Interviewer: What is the starting design, and how does it sit on its target, a transcriptional repressor from Actinopolyspora?

The target sequence, possibly a single domain: MRMTPQRQLVLDSVRELAHATPEQVCKHIQRTAPTVNITTVYRALDLLEELGLVRHTHLGHGAPTYSVEEHEHVHLVCHRCGDIDEVPCELLDELGKSLDRERGFALDATHLALSGTCGKCRTAGEEDRSTSEDRPPRDT

The starting minibinder: SLAYLFSQFESEEEFYRVEGALMDLYRAAKRRGASPEVFAFIDEAFITLMEELERFRERRAAQQ

The predicted pose of the binder on its target:
Amino acid sequence: MRMTPQRQLVLDSVRELAHATPEQVCKHIQRTAPTVNITTVYRALDLLEELGLVRHTHLGHGAPTYSVEEHEHVHLVCHRCGDIDEVPCELLDELGKSLDRERGFALDATHLALSGTCGKCRTAGEEDRSTSEDRPPRDT
Amino acid sequence: SLAYLFSQFESEEEFYRVEGALMDLYRAAKRRGASPEVFAFIDEAFITLMEELERFRERRAAQQ
């Protein structure tokens, strides 16, 4: 996906407003870029939605209200406590490049969950290791 | 004309409903591969709607 400057302005506006109609986005952008008009905005919003970066909902019977889609994250699942954290897919960019280069593999990070141990559980495990310096089990 | 029609609106809700309808029309026009004339009409309708909404707000502010 290629982000033109105008498309980035529209996406940034939706992000800052949290939820906005095309008219609200247009007025917001025009405060700093007065030559941007409503036709640029409504076309950009529709394209950004087709690309999965925004979505709209209807609050009542008025104009569509746009918000940023929050689905470009990788899930980190702690196998000790079950907590789930989310990180940007971009964190895996270098891994993806390595897999493509080394194996010709195209990583799909948008549907990926990584298993591990969260910081809280690692801290608890470090306490356990500090107190469990016992001998091998030959007591019995 | 669309400007005359929009100038007769008595609430911001009417403008918002038209904005939604124009978005729906734009999406339908894209799906159907509509002619450039249809997209030009939609563009002009959006521009006119924004202009008349601003005039509506100015009139409301002047009536305080």

Designer: All the structures and outcomes here come from computation, with nothing measured. The binder rests its second and third helices against a mostly helical patch. In the middle, binder M23, Y26, I42 and F46 gather around target Y42, while binder D43 hydrogen-bonds to it and pairs with target R43. On one flank, binder K30 forms salt bridges with target D46 and E50. On the other, binder E54 and R57 pair with target K27 and E23, respectively. Binder Y16 and E19 reach a target loop at A63.

Interviewer: What happens with E19M+L53H?

Designer: Predicted affinity is higher, and this candidate becomes the reference. In the second helix, E19 lay against target P22 and A63 and hydrogen-bonded to the backbone of E23; methionine lies against P22, E23 and P64. In the third, H53 keeps leucine's contact with target E23 and adds a hydrogen bond. Binder M50 also gains target K27, while binder Y16 loses its backbone bond to A63 and binder M23 leaves P22. Removing an acid beside target E23 may help, as may the histidine's bond, but their contributions cannot be separated.

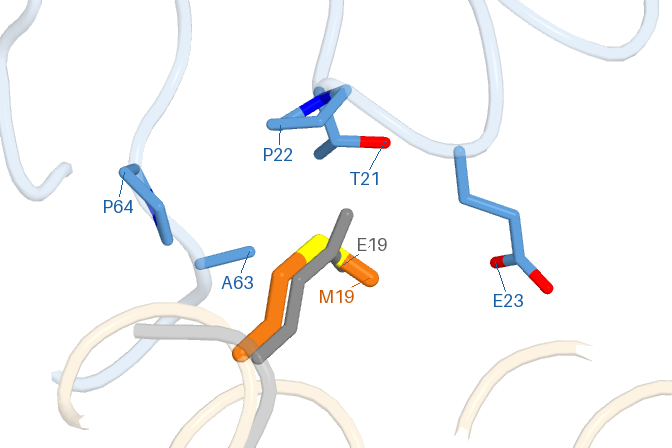
E19M beside target P22, E23, A63 and P64, with the old side chain gray, the new one orange and target residues blue. In every panel, a dashed line is a polar contact in that particular model; the text goes by what most predictions agree on, which may be fewer bonds.

Interviewer: With those edits carried forward, how does Y16R+F39L do?

Designer: The modelled interaction gets much weaker, with no reliable placement for the binder. Y16 rested on target A63, whereas binder F39, in the third helix, only grazed target Y42 and R43. Arginine may suit the loop less than an aromatic ring, or F39 may support the binder's own fold.

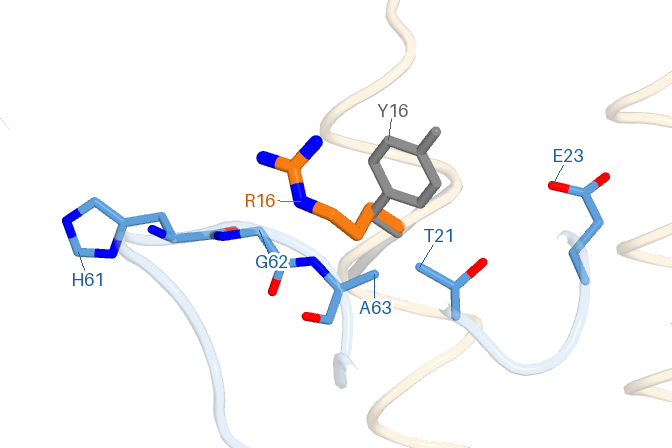
Y16R overlaid on the reference pose, near target H61, G62 and A63.

Interviewer: What about R27H+D43E?

Designer: Predicted affinity is far lower, and the binder's position becomes uncertain. In the reference, R27 on the second helix forms salt bridges with target D46 and E49 and a hydrogen bond with Y66. Binder D43 engages target T39, Y42 and R43. Histidine is shorter than arginine and mostly neutral, and glutamate pushes the acid farther out, so either edit could disturb a polar network.

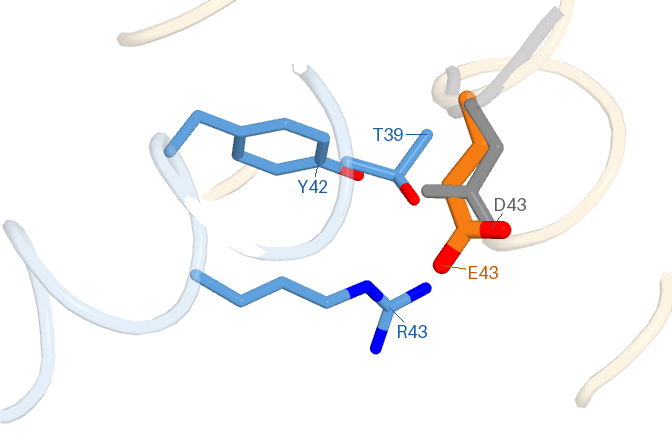
D43E overlaid on the reference pose, with target T39, Y42 and R43.

Interviewer: And K30R?

Designer: The modelled interaction gets much weaker. Yet arginine, like the lysine it replaces, forms salt bridges with target D46 and E50, so the contacts do not explain the drop. Keeping the charge is evidently no guarantee here.

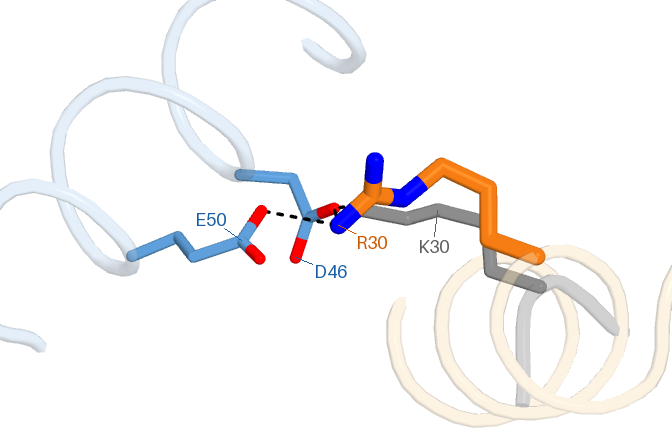
K30R with target D46 and E50.

Interviewer: How does R27Q+F46E fare?

Designer: Its predicted affinity is much lower, and no dependable pose emerges. Glutamine can hydrogen-bond but lacks R27's charge for target D46 and E49. Binder F46, on the third helix, lay against target I38 and Y42, and glutamate would put a charge on that hydrophobic surface. Both are plausible costs.

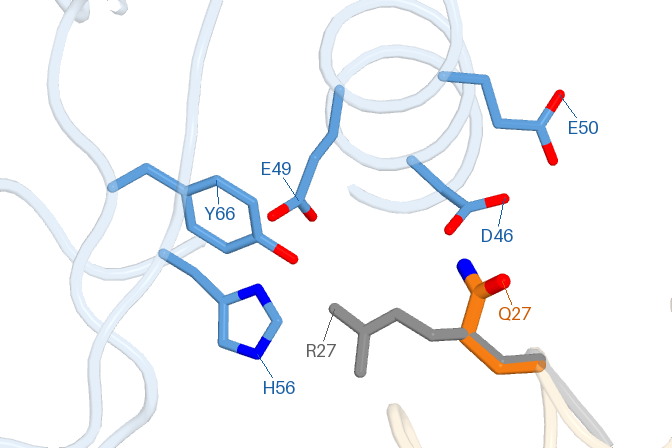
R27Q overlaid on the reference pose, near target D46, E49, E50, H56 and Y66.

Interviewer: What does K30Y do?

Designer: It makes the modelled interaction far weaker, leaving the docking unresolved. Tyrosine cannot reproduce lysine's salt bridges with target D46 and E50. Since arginine also does poorly, the position may need lysine's slim, flexible shape as well as its charge.

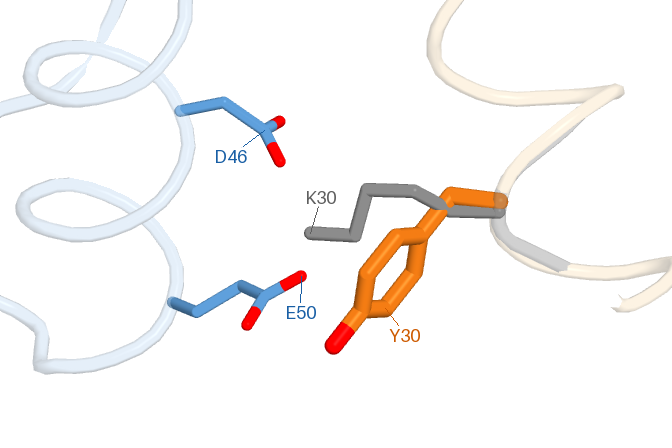
K30Y overlaid on the reference pose, facing target D46 and E50.

Interviewer: What comes of E13D+R27A?

Designer: Predicted affinity is lower, though the binder still finds a pose. In the second helix, D13 settles against target H61, which glutamate only brushed. Alanine gives up R27's bonds to target D46, E49 and Y66, hardly reaching D46 at all, and binder H53 stops packing against target E23. The missing arginine is the likelier cost, but this candidate does not isolate it.

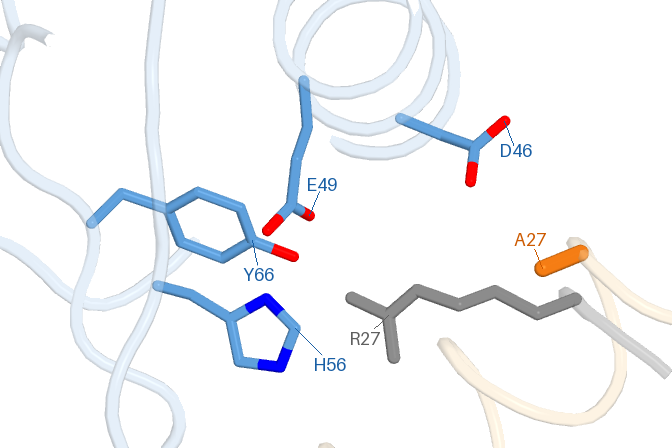
R27A with target D46, E49, H56 and Y66.

Interviewer: And R27L+F46Y?

Designer: The modelled interaction gets much weaker, without a trustworthy pose. Leucine offers nothing polar to R27's partners, target D46, E49 and Y66. Tyrosine preserves F46's ring but adds a hydroxyl that may be hard to accommodate near target I38 and Y42. This pair cannot tell us whether tyrosine alone is tolerated.

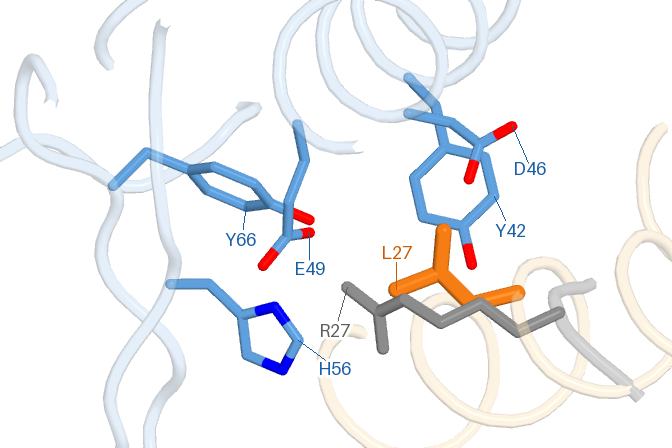
R27L among target Y42, D46, E49, H56 and Y66.

Interviewer: Where does M50H leave things?

Designer: With far lower predicted affinity. From the third helix, methionine spreads across target E23, C26, K27 and I38; histidine retains only I38. A flexible, nonpolar chain probably follows this surface better than a rigid, polar ring.

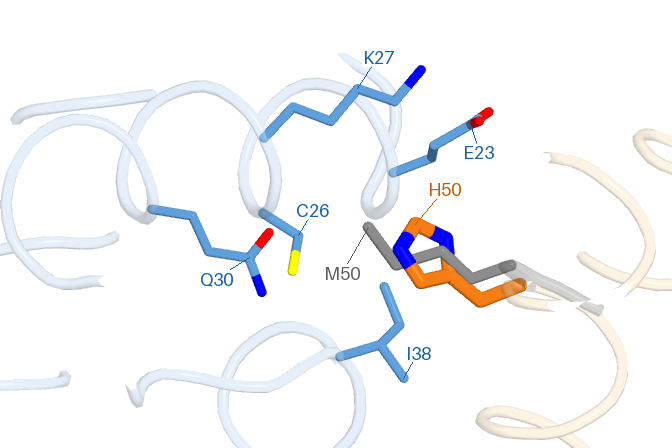
M50H beside target E23, C26, K27, Q30 and I38.

Interviewer: What about R27L by itself?

Designer: Predicted affinity is again much lower, and the binder has no convincing placement. So this edit is enough for a large loss without F46Y. Arginine's bonds to target D46, E49 and Y66 appear important. The milder loss in the alanine candidate hints that a larger, ill-suited side chain adds a penalty, although E13D clouds that comparison.

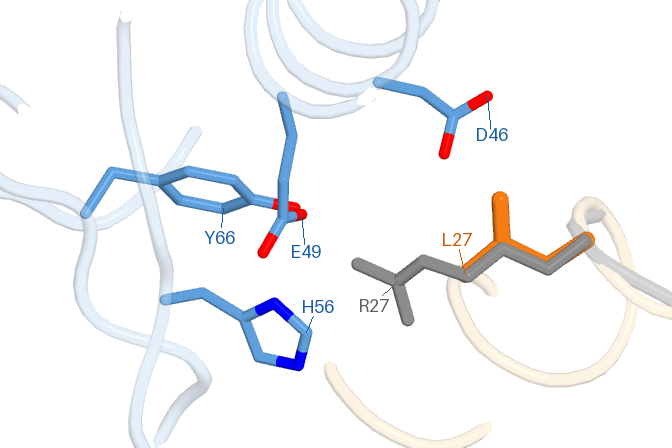
R27L overlaid on the reference pose, with target D46, E49, H56 and Y66.

Interviewer: How does F46V turn out?

Designer: The modelled interaction gets far weaker. Valine still touches target I38 and Y42, as phenylalanine did, but binder R57 loses its salt bridge with target E23. Valine presumably fills less of the space, and its branched shape is less favorable in a helix.

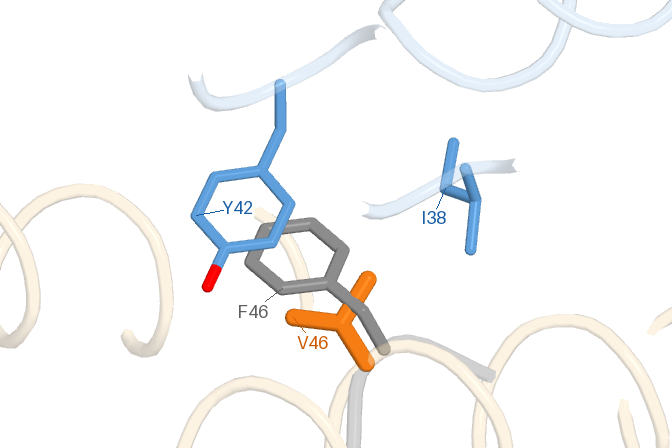
F46V against target I38 and Y42.

Interviewer: And R27F+F46R?

Designer: Predicted affinity is much lower, with no credible docking. The edits exchange the chemistry of these binder positions: a nonpolar ring would face target D46 and E49, and a positive charge would face target I38 and Y42. Both look mismatched, so neither can be singled out.

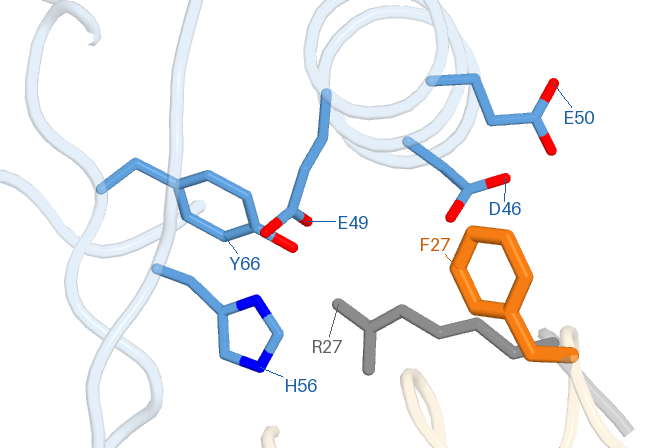
R27F overlaid on the reference pose, near target D46, E49, E50, H56 and Y66.

Interviewer: What is the effect of F46S?

Designer: A far weaker modelled interaction, and an uncertain pose. Small, polar serine cannot cover target I38 and Y42 as the ring did. Together with valine's result, that suggests this position needs a large hydrophobic side chain.

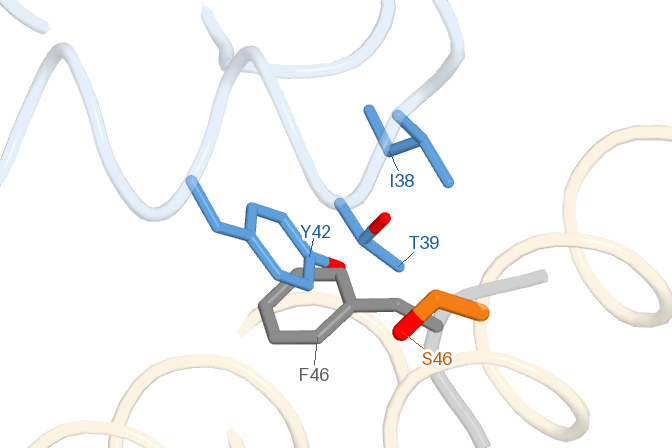
F46S near target I38, T39 and Y42.

Interviewer: How about D43S+M50N?

Designer: Predicted affinity is far lower, and the binder cannot be placed with confidence. Serine removes the charge that paired binder D43 with target R43. Asparagine is shorter and more polar than the methionine that spanned target E23, C26, K27 and I38. Either change could account for the result.

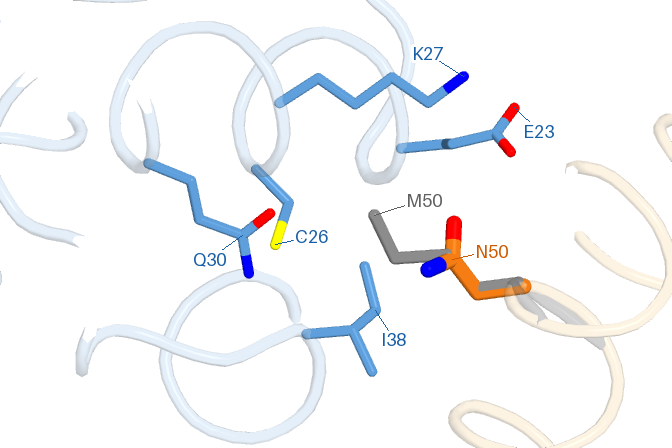
M50N overlaid on the reference pose, beside target E23, C26, K27, Q30 and I38.

Interviewer: What happens with G20N+D43Q?

Designer: The modelled interaction gets much weaker, again without a settled pose. Binder G20, in the second helix, only skimmed target P64, and adding a side chain might crowd it. Glutamine cannot replace D43's salt bridge with target R43. Every candidate replacing D43 does poorly, but each carries another edit, so the need for aspartate remains an inference.

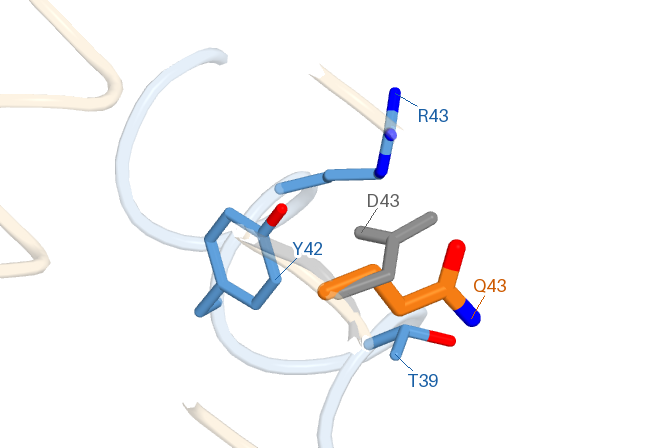
D43Q overlaid on the reference pose, with target T39, Y42 and R43.

Interviewer: And M19W?

Designer: Predicted affinity is higher, making this candidate the reference. Tryptophan keeps methionine's contacts with target P22 and E23, gives up P64, and gains I38 and A63. Its broad ring seems to bridge the target's helices and loop, probably burying more nonpolar surface.

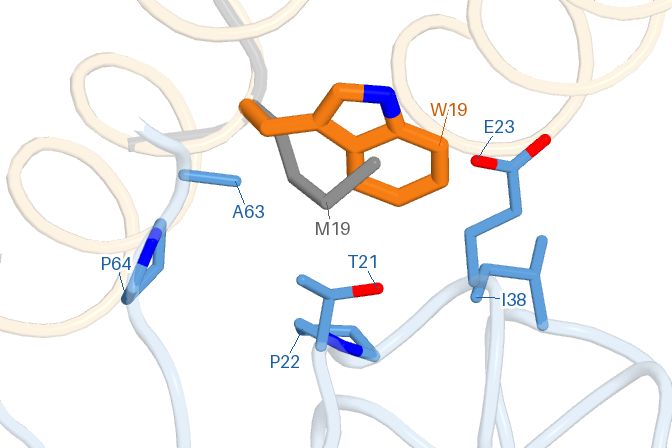
M19W among target T21, P22, E23, I38, A63 and P64.

Interviewer: With W19 in place, what does Y16T+K30F do?

Designer: It makes the modelled interaction far weaker, and no reliable pose is found. Threonine removes the ring that lay on target G62 and A63, while phenylalanine cannot form K30's salt bridges with target D46 and E50. The latter fits the other results at binder position 30, but Y16's share is unknown.

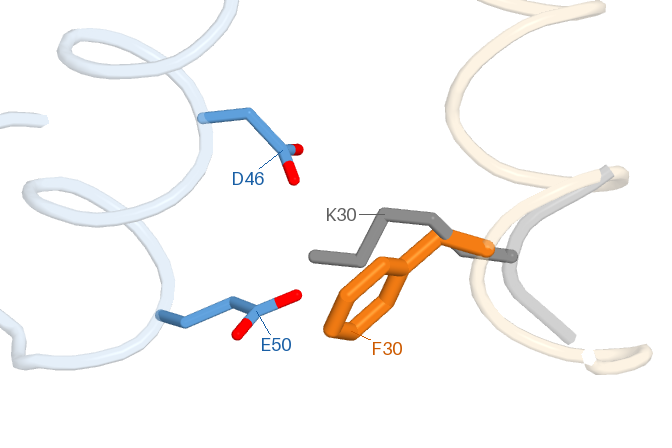
K30F overlaid on the reference pose, facing target D46 and E50.

Interviewer: Which design comes out best overall?

Designer: The one carrying E19W+L53H relative to the start. Its predicted affinity is higher than the starting design's, and its interface is modelled with confidence.

Its sequence: SLAYLFSQFESEEEFYRVWGALMDLYRAAKRRGASPEVFAFIDEAFITLMEEHERFRERRAAQQ

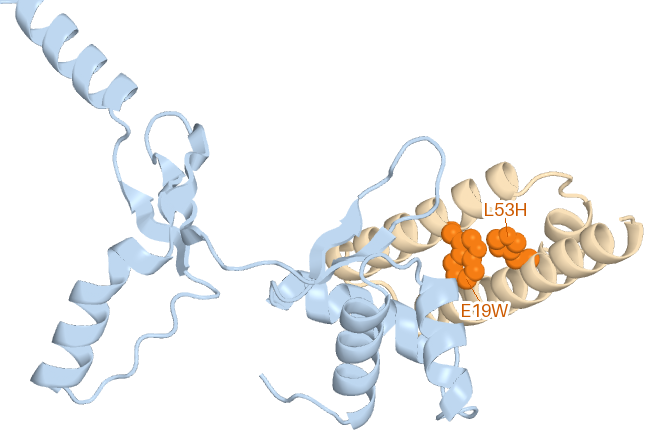
The whole final complex, with the target pale blue, the binder pale orange and side chains that differ from the start as orange spheres.

Interviewer: What does this target want from a binder?

Designer: The predictions favor a hydrophobic center with precisely placed charges around it. On the binder, that means tryptophan at 19 against target P22 and I38, phenylalanine at 46 over target I38 and Y42, and flexible methionine at 50 reaching target C26. Binder R27 and K30 should face the acidic patch of target D46, E49 and E50.

Binder D43 opposite target R43 and Y16 against the loop look worth keeping, though neither is edited alone. H53 is carried along without separate evidence of benefit. Binder M23, Y26, I47, E54 and R57 also line the interface but are untested.

The predictions disfavor shrinking F46, putting a polar ring at 50, and placing uncharged side chains opposite the acidic patch. Even arginine for lysine at 30 is costly in the models, so a similar side chain making the same contacts should not be assumed to serve as well.